Client: The target is a DUF2703 domain-containing protein from Euryarchaeota.

Target sequence: MKRNLIIEWKHIGTTVTGTCERCSLTGGAILDVLEDLQPYFRQKNITARFRETVLPDSQIDESNQVLINGVPLEEYLSGAEVVQTPCCSCACITGQDEAECRAIDVGDERYEAIPPDLLKQVIIGVVESWEAPCSCGCDCGPDMKCE

Starting binder: NQELEEKYNLEAEKILAGIAGTLIIDLLDKMTKKEREIFKKLYRQRNFLELYKFILYLKKKYQ

Modelled complex:
């Protein structure tokens, strides 16, 4: 069971080439959520880490991806689907005539940027899954192991 | 020169993207509310030259 929480955010674009609106909103949401959850992480004895990965423009298909412990965010969302939607700002970044950027469809909702509430919900769900009760069917005692 | 400043800011962005993530989170836990507001403002503005300087200040302050 891991006690480290690693949030990686992958995106194209720099201050020179420009950053798309979806990316700016997602980056800001990550910082806000990690700040808000600092007391929660302290209570749970969790070490949270943030990694920003600036991708080459050729990797636009992977842009604005958020990973939690190496797992894409959408894999923690039931029924989620990654789609590509028209993205004018990334066309400017890459110099392409047309560009599409990642979005995540969950039911009837489409998320072009990751909202803070969704990110927080997923992070808390991941952390709570690490503290699932012992499943061995015996009293696990102080060390929480069953043989 | 504007081109030179853009080059320095890009270099700071690469440095922060490559090594700063764990340090940023550790510093967020230690920062005052005002320092967090400054940090988030610089980060959202993608002002990585000033952010890098601010992180160096924070590292010295909170060793």
């Amino acid at each position: 069971m891991k006690r480290n929480l690693i949030i990686e955010w992958k995106h194209i674009g720099t201050t020179v080439t420009g950053t798309c609106e979806r990316c700016s909103l997602t980056g800001g949401a990550i910082l806000d959520v990690l700040e808000d959850l600092q007391p929660y992480f302290r209570q749970k004895n969790i070490t949270a880490r943030f990694r920003e990965t600036v991708l080459p423009d050729s990797q636009i298909d992977e842009s604005n991806q958020v990973l939690i412990n190496g797992v894409p965010l959408e894999e923690y969302l039931s029924g989620a689907e990654v789609v590509q939607t028209p993205c004018c700002s990334c066309a400017c970044i890459t110099g392409q005539d047309e560009a599409e950027c990642r979005a995540i469809d969950v039911g009837d909702e489409r998320y072009e940027a990751i909202p803070p509430d969704l990110l927080k919900q997923v992070i808390i769900g991941v952390v709570e899954s690490w503290e699932a009760p012992c499943s061995c069917g015996c009293d696990c005692g102080p060390d929480m192991k069953c043989e | 020169n504007q081109e030179l400043e853009e080059k320095y800011n890009l270099e700071a962005e690469k440095i922060l993207a490559g090594i700063a993530g764990t340090l940023i989170i550790d510093l967020l836990d230690k920062m005052t509310k005002k320092e967090r507001e400054i940090f988030k403002k610089l980060y959202r503005q993608r002002n990585f030259l000033e952010l890098y300087k601010f992180i160096l200040y924070l590292k010295k302050k909170y060793q």

Consultant: However plausible they seem, the structures and binding effects discussed here are computed, not measured.

Client: The first trial is I25F, in the binder's second helix. What happens?

Consultant: Predicted binding is essentially unchanged. Neither the isoleucine version nor the larger, aromatic one can be placed reliably on the target, so there are no contacts to compare. The starting design remains the incumbent, our best so far.

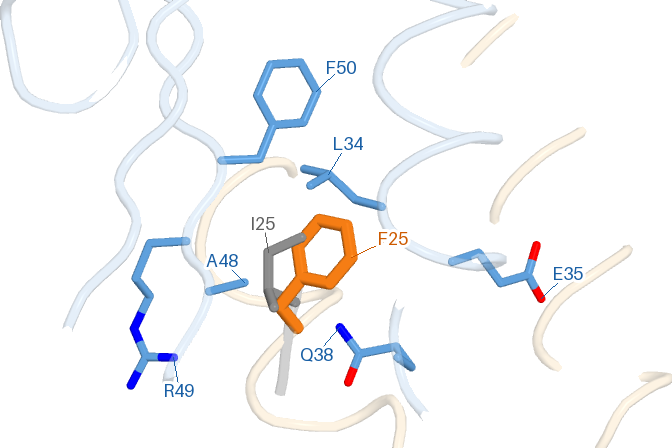
I25F near target Leu34, Glu35 and Arg49, with the old side chain gray, the new one orange and target residues blue. Each close-up shows one of several predicted models, with close polar atoms joined by dashes; the discussion ignores those that don't recur across predictions.

Client: What about N9Y, in the first helix?

Consultant: It performs on a par with the incumbent in silico. Trading a small amide for a phenol ring leaves the binder's placement uncertain, and Asn9 stays.

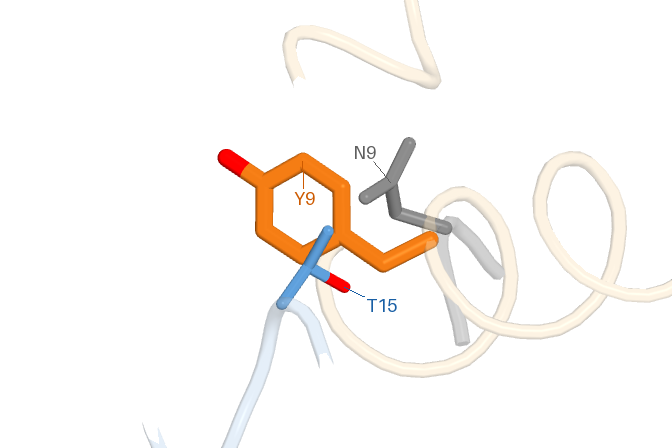
N9Y beside target Thr15.

Client: And T22S, in the second helix?

Consultant: This substitution is predicted to be neutral. Serine keeps threonine's hydroxyl and drops its methyl group, but no dependable binding mode emerges, so it is not kept.

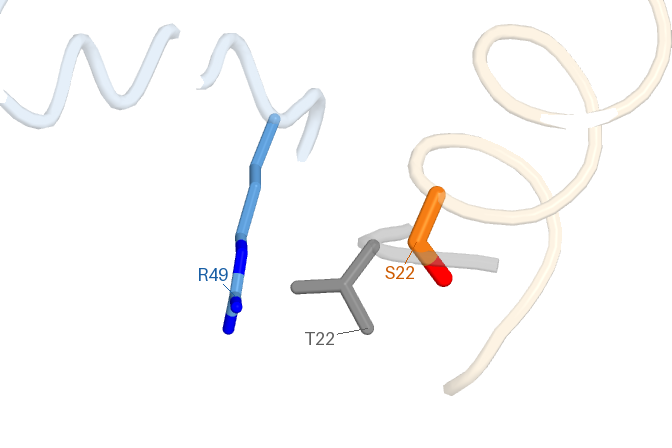
T22S with target Arg49.

Client: How does A17G fare in the first helix?

Consultant: It makes no appreciable difference to predicted binding. Glycine removes the side chain and generally loosens a helix, but the complex is still too uncertain to interpret. The binder keeps Ala17.

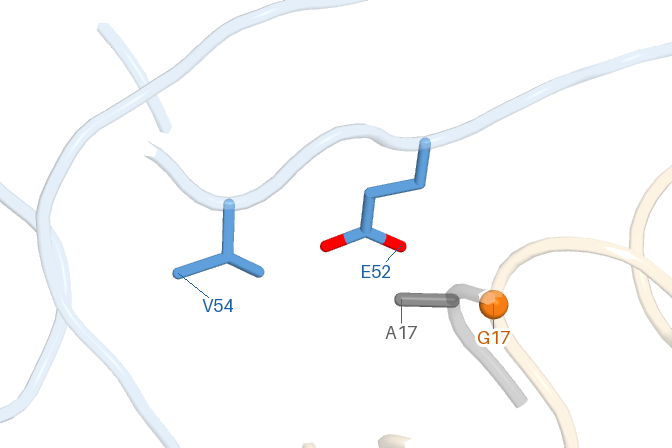
A17G near target Glu52 and Val54.

Client: What does I24F do in the second helix?

Consultant: It outperforms the incumbent in silico by a wide margin. With Ile24 the binder has no well-defined position; now it does, with Phe24 resting against Leu31 and Glu35 on a target helix. The broad ring probably covers the leucine and the nonpolar stem of the glutamate better than a branched isoleucine can. I24F is carried forward.

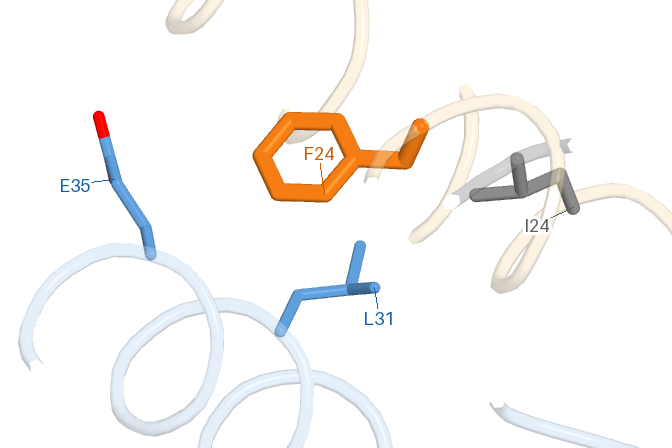
I24F with target Leu31 and Glu35.

Client: On that background, what about G18P, in a binder loop?

Consultant: It is predicted to stabilize the complex. The contacts don't explain why: glycine and proline alike only graze target Phe50, Arg51 and Glu52, and binder Glu13 loses its hydrogen bonding and packing with target Thr15. Proline restricts the backbone, so it may hold the loop in a suitable shape. The incumbent is now I24F+G18P.

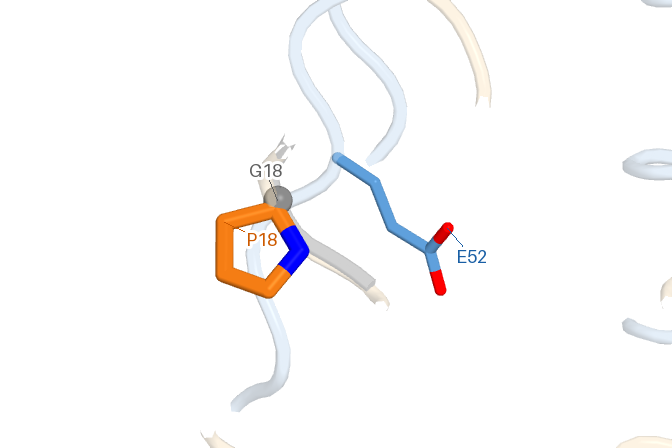
G18P beside target Glu52.

Client: The next trial is E13D, in the first helix. How does it compare?

Consultant: It underperforms in silico. Binder Glu13 hydrogen-bonds to the side chain and backbone of Thr14 in a target loop. Asp13 instead lies against target Thr14 and Thr15 and bonds to the latter's backbone. Elsewhere, binder Thr22 gains a backbone-to-backbone hydrogen bond with target Phe50, while binder Arg36 stops packing against target Glu35. Since the charge is the same, aspartate's shorter reach or weaker preference for helices may be responsible. Glu13 stays.

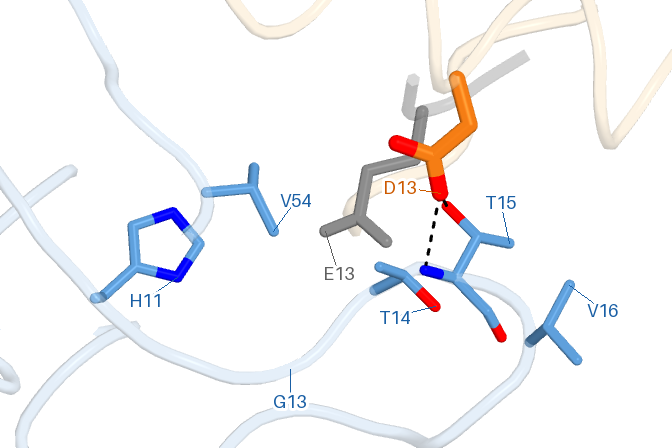
E13D among target Gly13, Thr14, Thr15 and Val16.

Client: And R36M, in the third helix?

Consultant: Predicted binding holds about level. Methionine preserves arginine's packing against target Glu35 but cannot form its salt bridge. Binder Thr22 also loses its hydrogen bond to the target's Phe50 backbone, and binder Phe24 its contact with Glu35. The salt bridge appears dispensable, but with nothing gained, the incumbent retains Arg36.

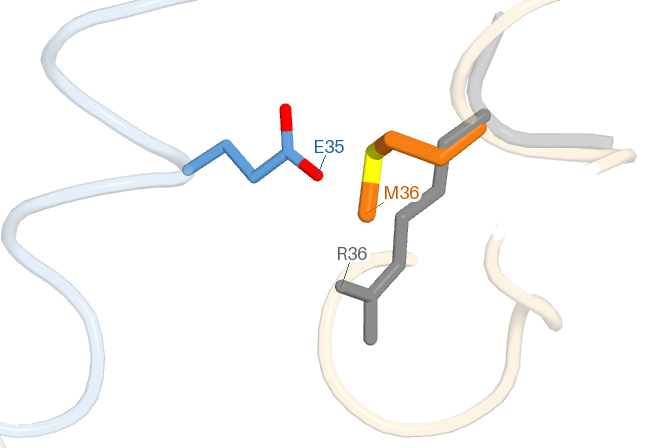
R36M with target Glu35.

Client: What comes of A17K?

Consultant: This substitution is predicted to impair binding. Binder Ala17 scarcely reaches Glu52 and Val54 on a target strand, whereas lysine packs against both. Despite the opposite charges, no salt bridge with Glu52 appears. One possibility is that confining a long, charged side chain costs more than the packing returns. Alanine is retained.

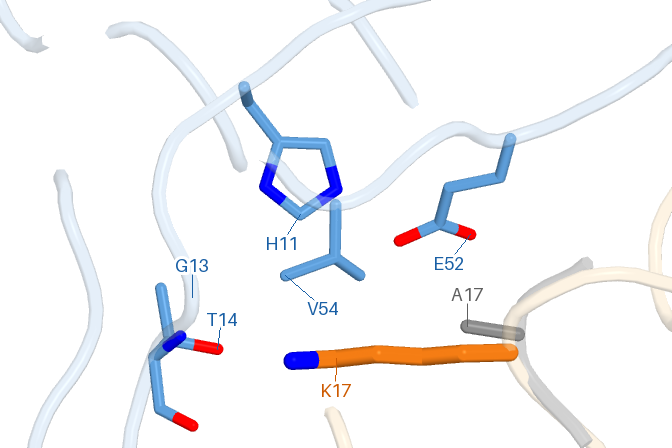
A17K near target His11, Glu52 and Val54.

Client: How about T22N?

Consultant: The prediction is that it improves binding. Like threonine, binder Asn22 hydrogen-bonds to the backbone of Phe50 in a target strand, and it also packs against that residue. The amide may fit the strand more snugly, and the gain comes even though binder Arg44 loses its salt bridge with target Asp32. The incumbent becomes I24F+G18P+T22N.

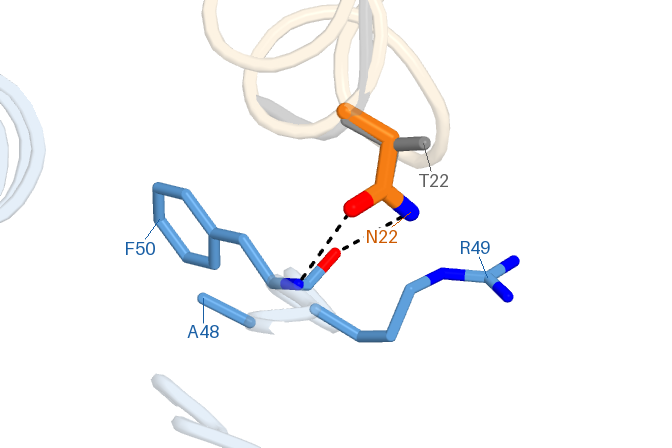
T22N alongside target Ala48, Arg49 and Phe50.

Client: What is the effect of L10R, in the first helix?

Consultant: It roughly ties with the incumbent in silico. Binder Leu10 leans on target Thr14 and Thr15; arginine replaces that packing with a hydrogen bond to the Thr14 backbone, and binder Glu13 picks up contact with target Val54. It looks like an even exchange, and Leu10 stays.

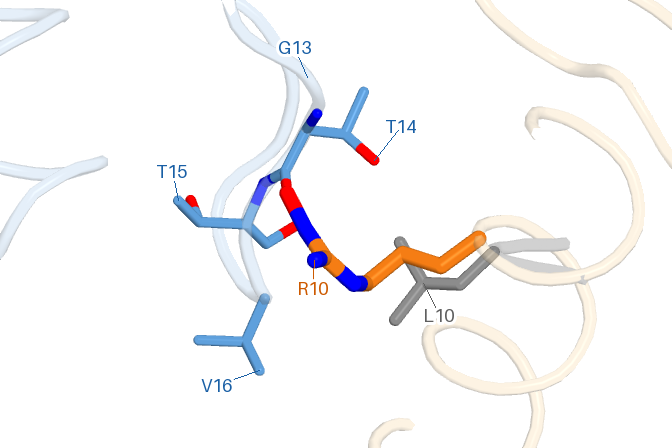
L10R near target Thr14 and Thr15.

Client: Back at binder position 17, what does A17I do?

Consultant: The predicted stability of the complex hardly changes. Isoleucine packs against target Glu52 and Val54, which alanine only brushes. Contacts along the target loop shift too: binder Leu10 moves from Thr14 and Thr15 to Val16, while binder Glu13 trades its bond to the Thr14 backbone for packing and a backbone bond at Thr15. Isoleucine's tolerance here suggests that lysine's drawback is charge or length more than bulk alone. Ala17 remains.

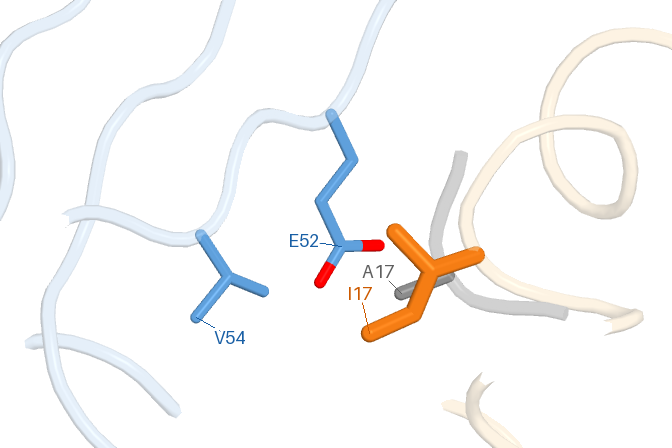
A17I with target Glu52 and Val54.

Client: And D29G, in the second helix?

Consultant: It comes out about even in silico. Binder Asp29 hydrogen-bonds to target Gln38 and forms a salt bridge with target Arg42, while glycine makes no lasting contact. Those polar interactions may bring little net benefit, perhaps because water can satisfy the same groups. The incumbent stands.

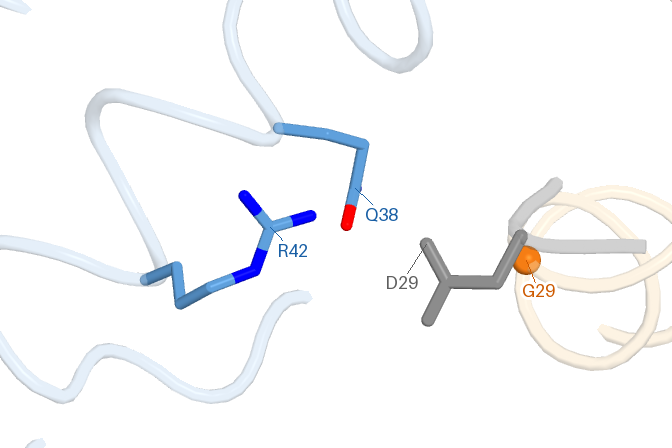
D29G near target Gln38 and Arg42.

Client: What happens with F39A, in the third helix?

Consultant: It is predicted to destabilize the complex. Binder Phe39 sits against target Leu31, and alanine keeps no stable contact with the target. The likely cost is lost hydrophobic cover over the same leucine that binder Phe24 touches, though the ring might also support the binder's own fold. Phe39 is kept.

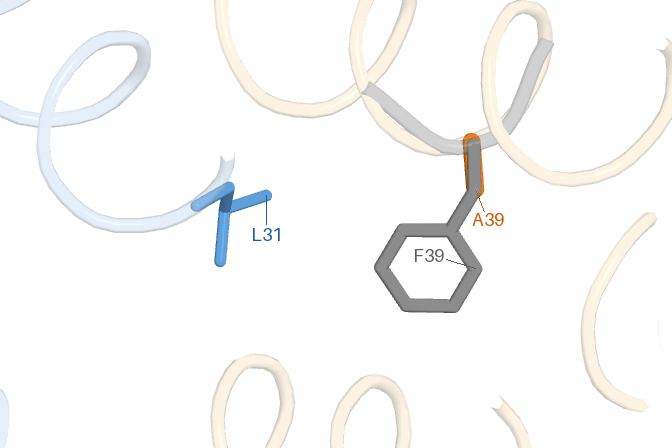
F39A beside target Leu31.

Client: How does the D29N trial turn out?

Consultant: Binding is predicted to stay much the same. Asparagine keeps the hydrogen bond to target Gln38 and replaces the salt bridge to target Arg42 with a hydrogen bond. As with glycine, the negative charge seems unnecessary. The substitution is not adopted.

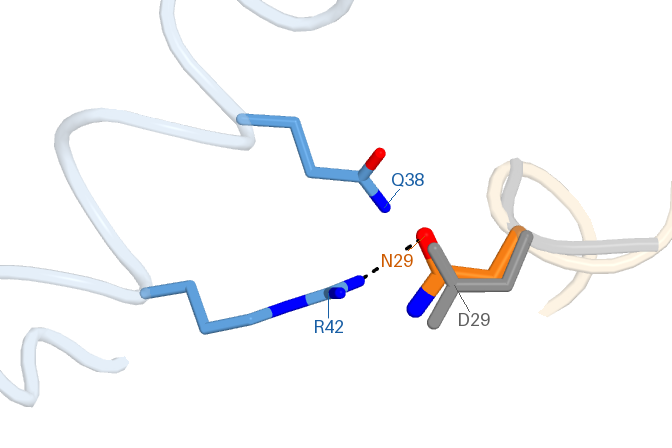
D29N with target Gln38 and Arg42.

Client: And D29E?

Consultant: It neither outperforms nor underperforms the incumbent in silico. Glutamate retains aspartate's hydrogen bond to target Gln38 and salt bridge to target Arg42, and adds packing against Gln38. Binder Arg46 also gains contact with target Thr14. Adding contacts here seems to matter as little as removing them, so Asp29 stays.

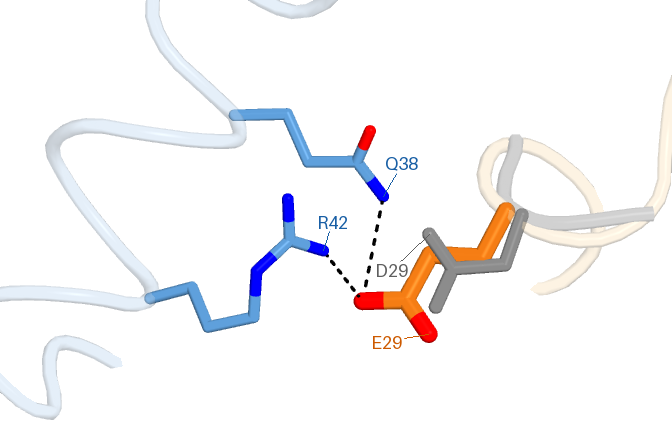
D29E beside target Gln38 and Arg42.

Client: Which design is best overall?

Consultant: I24F+G18P+T22N, which far outperforms the starting binder in silico and has a confidently modelled interface.

Its sequence: NQELEEKYNLEAEKILAPIAGNLFIDLLDKMTKKEREIFKKLYRQRNFLELYKFILYLKKKYQ

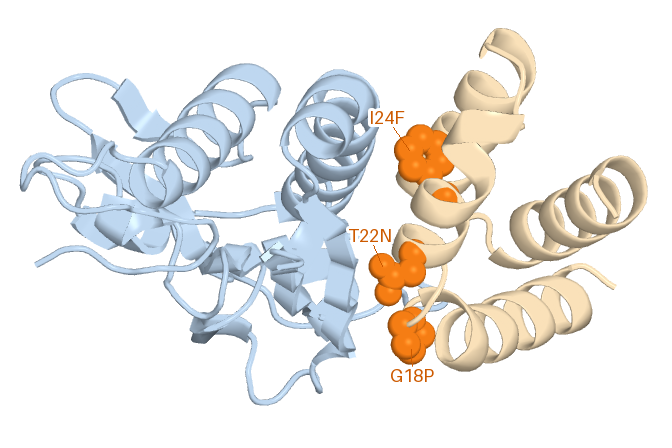
The whole final complex, with the target pale blue, the binder pale orange and the side chains changed by I24F+G18P+T22N as orange spheres.

Client: So what does this target want from a binder?

Consultant: The predictions favor, above all, aromatic cover on the target helix around Leu31. Phenylalanine at binder position 24 brings the largest gain, and cutting binder Phe39 down to alanine sets the design back. They also favor asparagine at binder position 22 to bond with and pack against target Phe50, proline in the loop at 18, and glutamate at 13 to reach target Thr14.

Other contacts complete the modelled interface, though no trial tests their worth. Binder Tyr43 packs against target Trp9, Gly27, Leu31 and Phe50 and hydrogen-bonds to Glu52. Binder Lys40 pairs with target Asp32 and Glu35, and binder Arg46 with target Glu52.

In the binder, the predictions argue against aspartate at 13, lysine at 17 and alanine at 39. Positions 10, 29 and 36 tolerate the substitutions tried without benefiting from them, so an extra contact or a salt bridge is not by itself a reason to expect tighter binding.